Side-chain changes in a minibinder against a Colletotrichum ankyrin repeat protein

The starting design was a helical minibinder of 74 residues that lay with its first two helices against a largely helical target, an ankyrin repeat protein from the Colletotrichum gloeosporioides species complex. All structures and outcomes described here were computed, not measured.

Target sequence: MDPGTALAIVGLSLQILGGVKEYYNSWKTCDDDVRQFLDDLQRLEAVLGHLQTTLKQPHLDATIISTICDACHKMKDEMDEVKAMFRKFKKDGSPSTMMQKLKHMERRVFYVFRKSTIARFMEIIEKILWQKVRNGFGCCKKVLMLLTTR

Starting design: DKEKHDLLSSIESLKREMFSILLRIFNAGGDDKDLQKELKETEKKYTSKMKEYAQYAKDNGDYESAKETEEKLS

Predicted structure:
Amino acid sequence: MDPGTALAIVGLSLQILGGVKEYYNSWKTCDDDVRQFLDDLQRLEAVLGHLQTTLKQPHLDATIISTICDACHKMKDEMDEVKAMFRKFKKDGSPSTMMQKLKHMERRVFYVFRKSTIARFMEIIEKILWQKVRNGFGCCKKVLMLLTTR
Amino acid sequence: DKEKHDLLSSIESLKREMFSILLRIFNAGGDDKDLQKELKETEKKYTSKMKEYAQYAKDNGDYESAKETEEKLS
Repeated sequence: MDPGTALAIVGLSLQILGGVKEYYNSWKTCDDDVRQFLDDLQRLEAVLGHLQTTLKQPHLDATIISTICDACHKMKDEMDEVKAMFRKFKKDGSPSTMMQKLKHMERRVFYVFRKSTIARFMEIIEKILWQKVRNGFGCCKKVLMLLTTR
Repeated sequence: DKEKHDLLSSIESLKREMFSILLRIFNAGGDDKDLQKELKETEKKYTSKMKEYAQYAKDNGDYESAKETEEKLS
């Protein structure tokens, strides 16, 4: 399994989630559920962006690449389903069903990116960062210590 | 509480920014002086915002949150 395949799946996911975020943001509503969903999407996009940047590094450990690729393959079909659902919701732009559709979209997205999946991605990214930190990079080590928990 | 939410949102945004800068530093080979300067500036903003939140929590009687926040900085 190569990092190009994982990058493609992460890129597809970011493209779909970006479109979802733009769609619901364009409604310009003050509804708290919409605002919370947009905030949660932004957090998800940040994690996927970190993962994307990590996968672009040269000379990544093959075991780490294999772990990320396996996780990405498991979620590809699920993301294709999210994309198909989003296309349907965009076609029917009726305000009367907007909140029902938002709740369905939220459930499907965060089934794919449930807390355990996000935690696993972050654990991998943190492991890579700790492997790359050198003594003498005081600011980088200090920041990594601030960002990680015990 | 709007003020609490804004403070915590700013802290979270600065954490995400620091993660992003760290990853970019290591993708560039670790010695990019401009990125390291950016990281240090962002870390200072994060520390300042964390201290601001700890003081807000004390001012509102939430001493547990204030203690937890200060412990993360030490």

The binder's first helix supplied most of the interface. Its Met18, Phe19, Leu22, Leu23 and Phe26 covered a mostly nonpolar surface that included target Met122, Leu129, Val143 and Leu147. On either side, binder Glu12 formed a salt bridge with target Arg43, and binder Asn27 hydrogen-bonded to target Gln57. From the second helix, binder Leu39, Lys40 and Glu43 met the target between Cys139 and Leu146. Each design was compared with the baseline, the best design up to that point.

Design 1. Q36W was strongly disfavored by the calculation. Binder Gln36, in the second helix, had only grazed target Phe137, and with tryptophan there the complex could not be modelled reliably. The large, rigid indole may have needed more room than this edge offered.

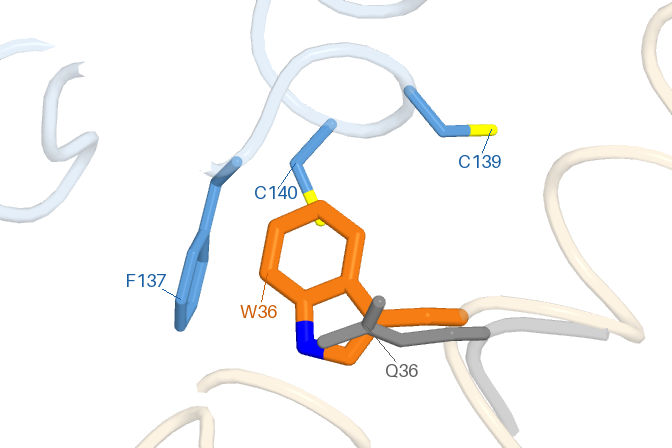
Q36W overlaid on the baseline pose near target Phe137, Cys139 and Cys140, with the old side chain gray, the new one orange and target residues blue. Only one of the repeated predictions is pictured each time, with dashes for its possible hydrogen bonds; the description keeps to bonds found in a majority of the models.

Design 2. The calculation strongly disfavored F19L. Binder Phe19 had occupied the middle of the interface, against target His50, Met122, Glu126, Leu129 and Leu147. The variant had no dependable placement, suggesting that leucine, though also hydrophobic, could not replace the reach and flat face of a ring.

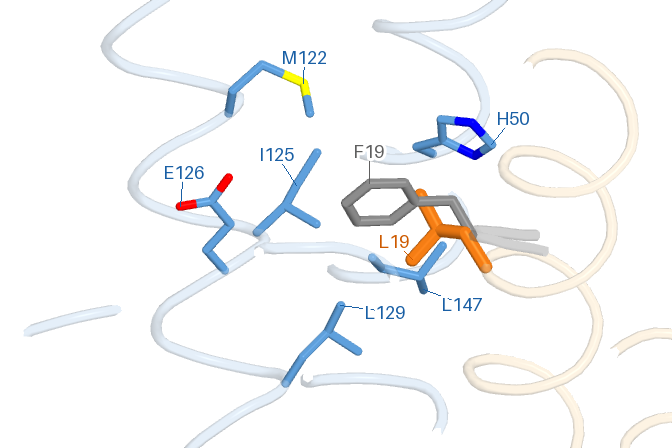
F19L among target His50, Met122, Ile125, Glu126, Leu129 and Leu147.

Design 3. R16F+L39I was plainly disfavored. Binder Arg16 had rested on target Ala46, and binder Leu39 on target Cys139, Cys140 and Val143. The new arrangement was uncertain. Either the rigid ring at 16 or isoleucine's branch near the backbone at 39 could have fitted poorly.

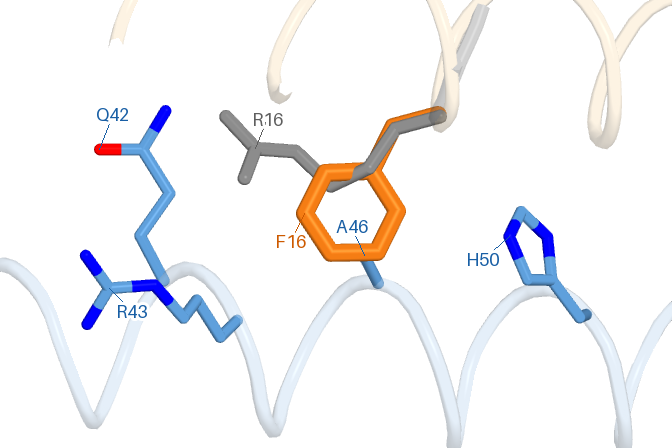
R16F overlaid on the baseline pose near target Gln42, Arg43, Ala46 and His50.

Design 4. E12R+F19D fell far below the baseline in the calculation. The changes removed binder Glu12's salt bridge with target Arg43 and the central ring of binder Phe19, and no trustworthy complex emerged. Burying aspartate among nonpolar groups and beside target Glu126 would be costly, although this design alone could not separate the two changes.

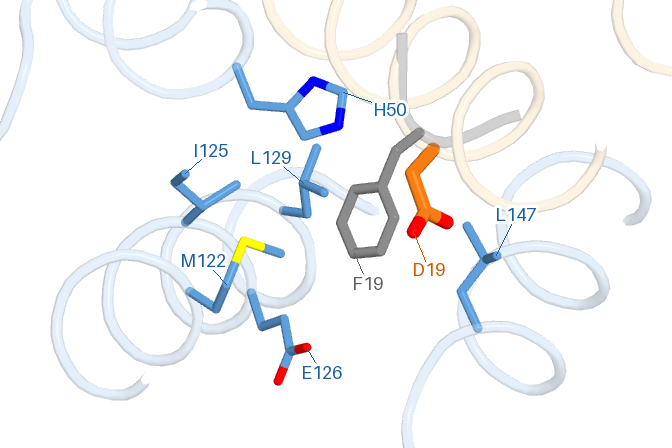
F19D overlaid on the baseline pose near target His50, Met122, Glu126, Leu129 and Leu147.

Design 5. E12R+F19Y was favored by the calculation and became the baseline. Binder Tyr19 kept the ring's packing on target His50, Met122, Leu129 and Leu147 and added a hydrogen bond to target Glu126. Binder Arg12 formed a salt bridge with target Asp39, though it lay near the like charge of target Arg43. Neither change could take sole credit for the gain. However, design 4 also carried Arg12, so the gulf between the two came from position 19.

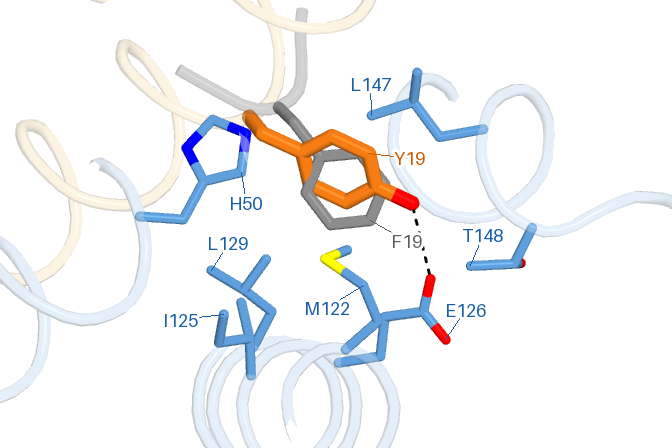
F19Y among target His50, Met122, Glu126, Leu129 and Leu147.

Design 6. M18V was heavily disfavored. Binder Met18 had stretched from the first helix to target Val143 and Leu147, whereas the valine variant could not be placed with certainty. Valine is shorter and less suited to a helix, and it probably left this nonpolar patch poorly covered.

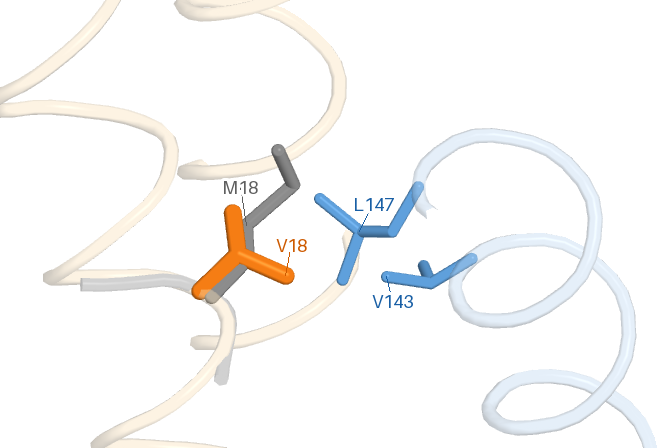
M18V overlaid on the baseline pose beside target Val143 and Leu147.

Design 7. The calculation disfavored G30V by a wide margin. Binder Gly30, in the loop after the first helix, had scarcely reached target Phe137, and valine packed against it. Elsewhere some contacts formed, but binder Arg12 lost target Asp39 and binder Leu39 lost target Cys140. The loop may have depended on backbone angles that glycine adopts easily and valine does not.

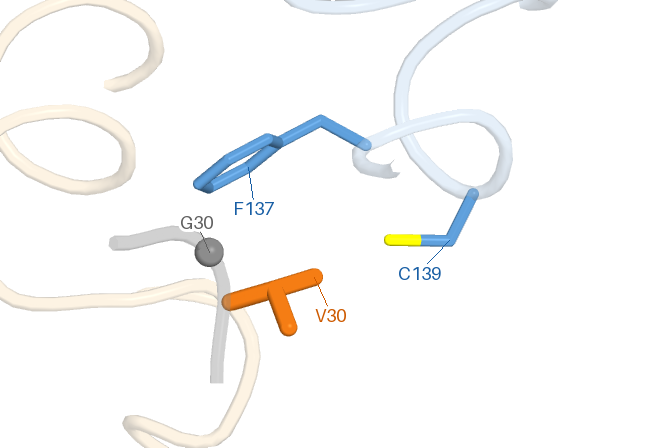
G30V beside target Phe137 and Cys139.

Design 8. K15I+R16Q was also strongly disfavored. Binder Lys15 and Arg16 had lain against target Leu147 and Ala46, respectively, and without them the binder's position was unresolved. Two long, positive side chains had been shortened and neutralized together, so the loss could not be assigned to either.

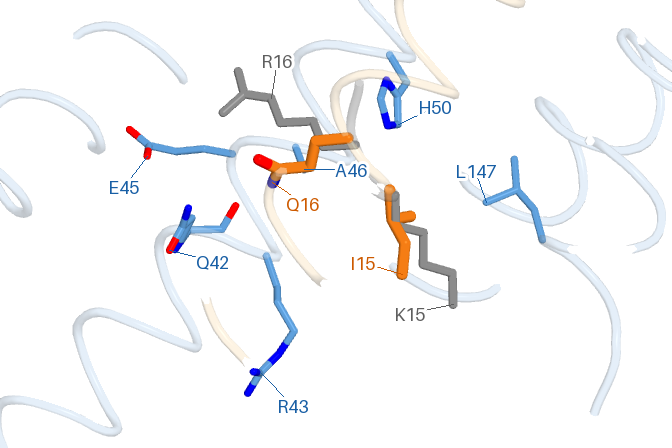
K15I+R16Q overlaid on the baseline pose near target Arg43, Ala46, His50 and Leu147.

Design 9. For E43Q+K72Y, the calculation was sharply unfavorable. Binder Glu43 had packed on target Val143 and Leu146, while binder Lys72, in the third helix, had brushed target Leu146, Thr149 and Arg150. The variant gave no reliable complex, and these modest contacts did not explain so large a loss.

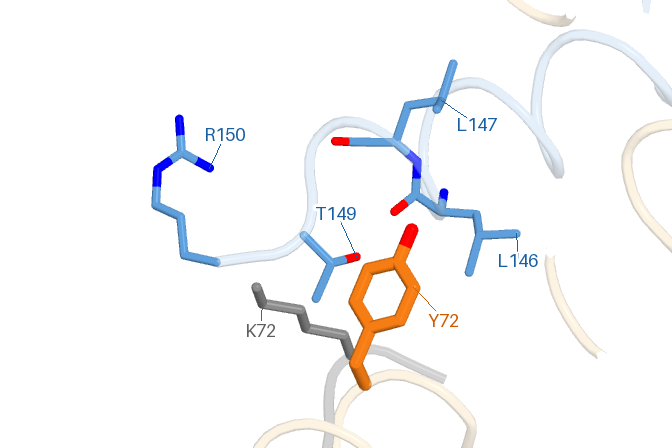
K72Y overlaid on the baseline pose near target Leu146, Leu147, Thr149 and Arg150.

Design 10. R16L was favored by the calculation and joined E12R+F19Y in the baseline. Binder Arg16 had packed only on target Ala46. The binder now shifted, and Leu16 settled among target Asp40, Arg43, Leu44, Phe110 and Phe113, while binder Arg12 exchanged target Asp39 for Asp40 as its salt-bridge partner. Leucine probably suited this partly nonpolar recess, and it also removed a positive charge from the neighborhood of target Arg43.

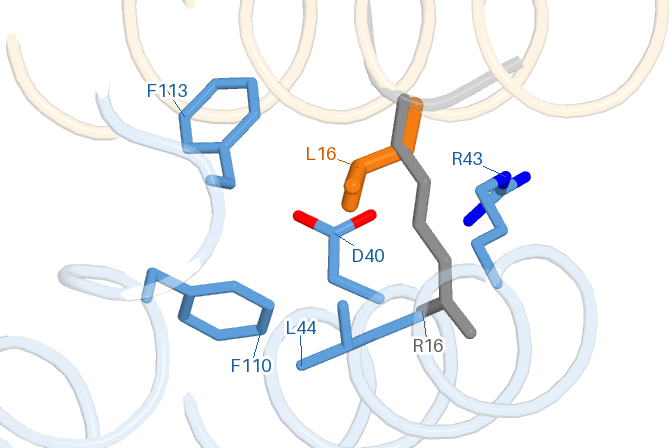
R16L among target Asp40, Arg43, Leu44, Phe110 and Phe113, with the old binder overlaid on the new pose.

Design 11. L16P+G30D was strongly disfavored. The binder moved again, and its Pro16 lay by target Ala46 and His50, outside the recess leucine had filled. Binder Asp30 packed on target Phe137, which glycine had only skimmed, and binder Arg12 lost target Asp40. Proline disrupts helical hydrogen bonding and was a plausible cause, but replacing Gly30 had already proved costly by itself.

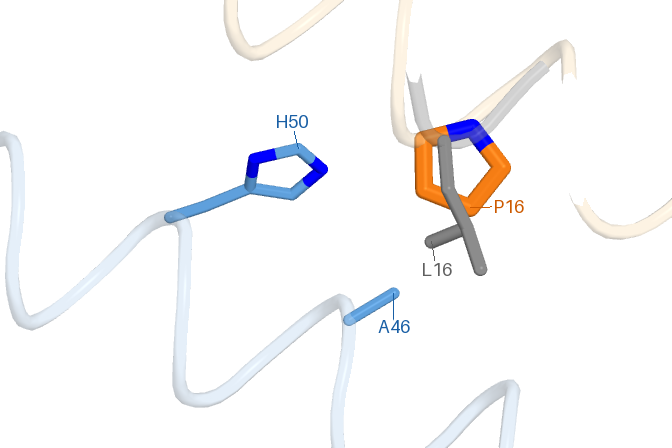
L16P beside target Ala46 and His50, with the old binder overlaid on the new pose.

Design 12. The calculation was essentially indifferent to R24Q, and the baseline was kept. Like arginine, binder Gln24 packed on target His50, and it added a hydrogen bond to that residue. Other contacts came and went, including a lost hydrogen bond from binder Ser9 to target Gln36. Position 24 apparently did not need a positive charge.

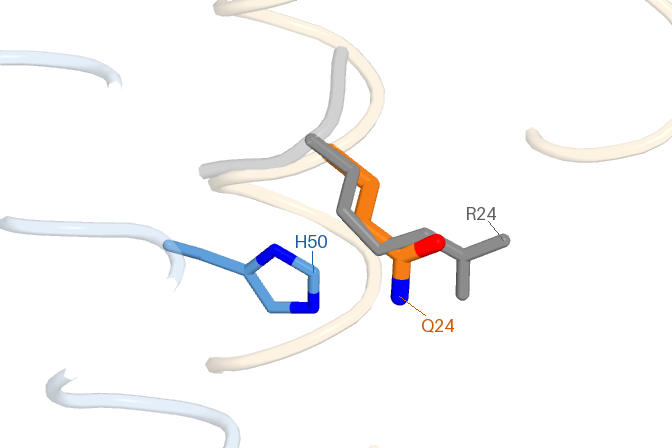
R24Q beside target His50.

Design 13. M18L+K72V was neither favored nor disfavored and was not carried forward. Binder Leu18 covered target Val143 and Leu147 as methionine had, suggesting that leucine had the reach valine lacked. Binder Lys72 had touched target Thr149 and the like-charged Arg150, whereas Val72 packed on target Leu146. Removing that possible repulsion brought no net gain in this pair.

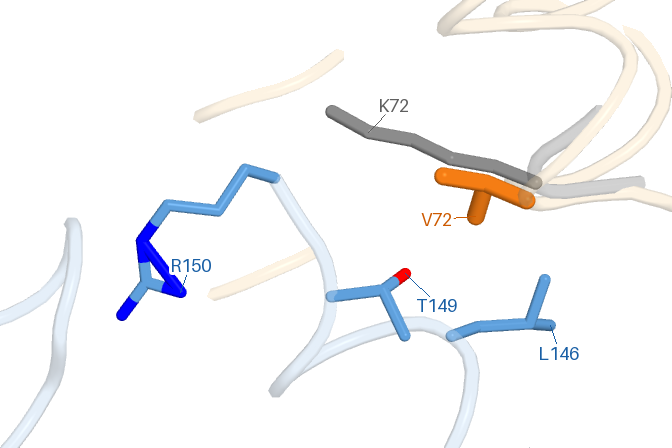
K72V near target Leu146, Thr149 and Arg150.

Design 14. The calculation strongly disfavored R12L+N27Q. Binder Arg12 had formed salt bridges with target Asp40 and Glu106. Binder Asn27 had hydrogen-bonded to target Thr54, Gln57 and the backbone of His50. The variant could not be positioned reliably. Leucine cannot form salt bridges and glutamine's extra carbon could misplace the amide, so either end of the helix may have lost its anchor.

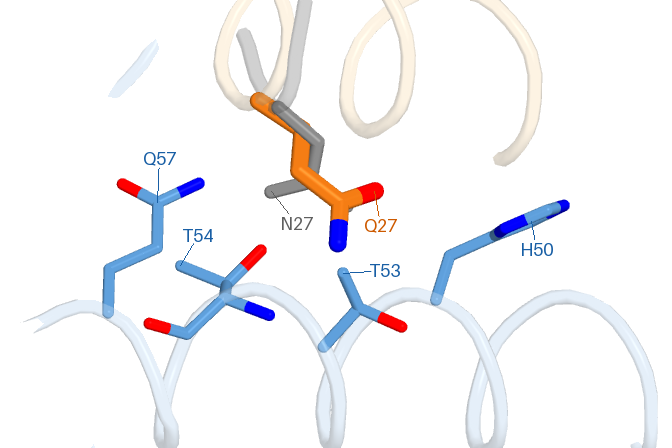
N27Q overlaid on the baseline pose near target His50, Thr53, Thr54 and Gln57.

Design 15. S13K+I25V was disfavored by a large margin. Binder Ser13 had hydrogen-bonded to target Asp40; lysine instead paired with target Asp39 and brought its charge close to target Arg43. Binder Ile25 had packed on target Leu129 and Phe137, while the shorter valine touched Phe137 and Cys140. Repulsion, weaker packing or both may have outweighed the new salt bridge.

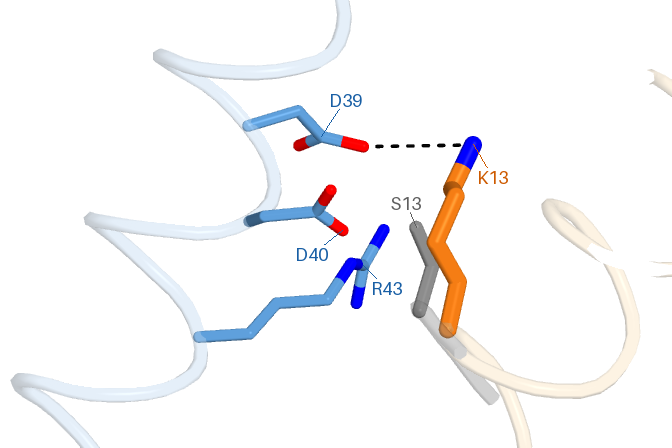
S13K beside target Asp39, Asp40 and Arg43.

Design 16. R12E, which restored the starting residue, was strongly disfavored by the calculation. Binder Arg12 had paired with target Asp40 and Glu106 and packed on target Phe110. Glutamate gave these up and touched only target Arg114, and binder Leu16 also lost target Asp40. This single change showed that arginine mattered in the current pose, most likely because it complemented the acidic pair.

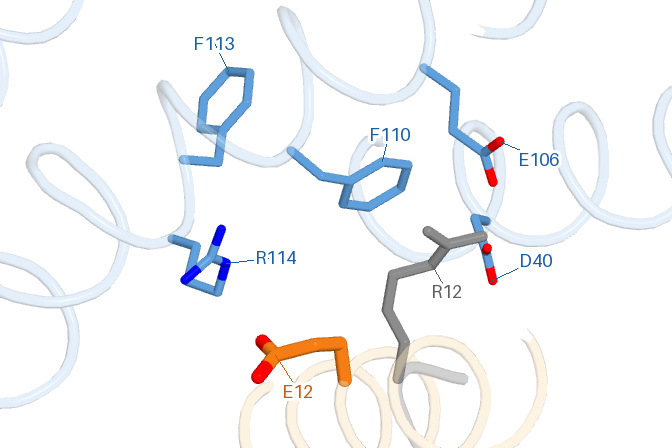
R12E near target Asp40, Glu106, Phe110, Phe113 and Arg114.

Design 17. R12E+K40F likewise fell far short in the calculation. Binder Glu12 again traded arginine's salt bridges for contact with target Arg114. Binder Lys40 had lightly touched target Cys139, and phenylalanine found no lasting partner. The charge reversal was enough to account for the outcome, and the added ring did not rescue it.

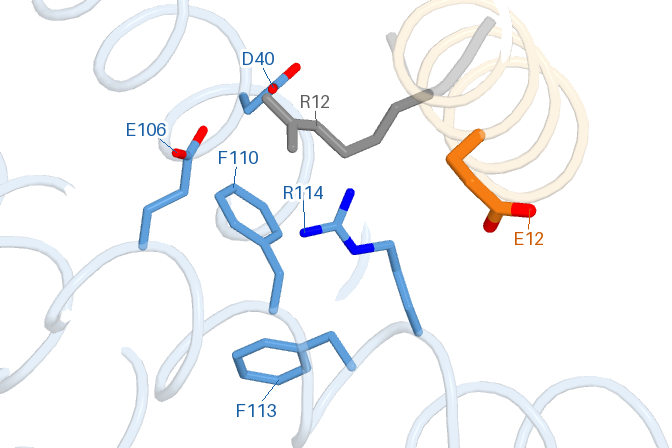
R12E, from the paired change, near target Asp40, Glu106, Phe110, Phe113 and Arg114.

Design 18. E17D+E43A was favored by the calculation and became the baseline. Binder Asp17 kept glutamate's salt bridge with target Arg43 on a shorter side chain. Binder Glu43 had paired with target Lys142 and packed on Val143 and Leu146, whereas alanine only grazed Val143. The contacts did not explain the gain. A less mobile salt bridge or alanine's preference for helices might have helped, but neither change was tested alone.

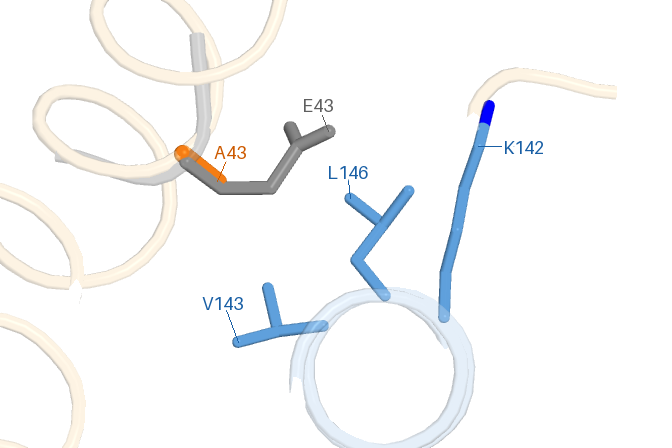
E43A near target Lys142, Val143 and Leu146.

Design 18 was the best overall. It carried E12R+R16L+E17D+F19Y+E43A, was strongly favored over the starting design and had a confidently predicted interface.

Final design: DKEKHDLLSSIRSLKLDMYSILLRIFNAGGDDKDLQKELKETAKKYTSKMKEYAQYAKDNGDYESAKETEEKLS

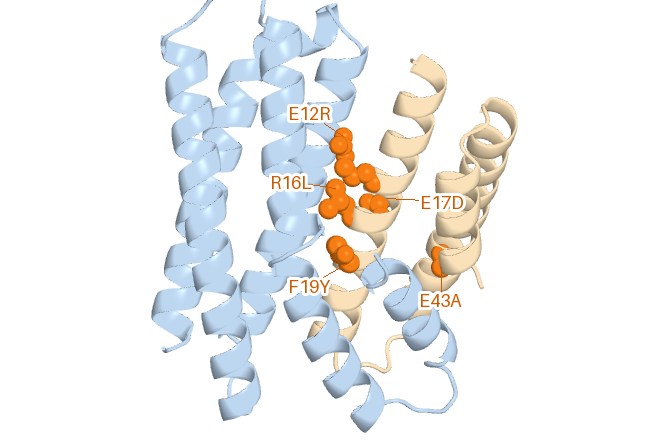
The whole final complex, with the target pale blue, the binder pale orange and the side chains that differ from the start as orange spheres.

Against this target, the predictions favor a first helix with a nonpolar middle and polar anchors on either side. Binder position 19 calls for an aromatic ring, and in the final pose its tyrosine lay on target Val47, Ile118, Met122 and Leu147. Position 16 favors leucine beside target Leu44 and Phe110, and position 18 suits methionine or leucine over target Val143 and Leu147. Binder Leu22, Leu23, Ile25, Phe26 and Leu39 completed this surface, although none was varied alone.

At one end, the predictions favor arginine at binder position 12, facing target Asp40 and Glu106. The best design also placed binder Ser13 by target Asp40 and an acidic residue at 17 by target Arg43. At the other end, it retained binder Asn27 for hydrogen bonds to target Thr54, Gln57 and the His50 backbone. Binder positions 24 and 72 showed some tolerance, and the salt bridge from position 43 appeared dispensable.

The predictions argue against leucine or aspartate at binder position 19, valine at 18, glutamate at 12 in the final pose, tryptophan at 36 and replacing the loop glycine at 30. Proline at 16 and lysine at 13 are also suspect, though each was tested only alongside another change.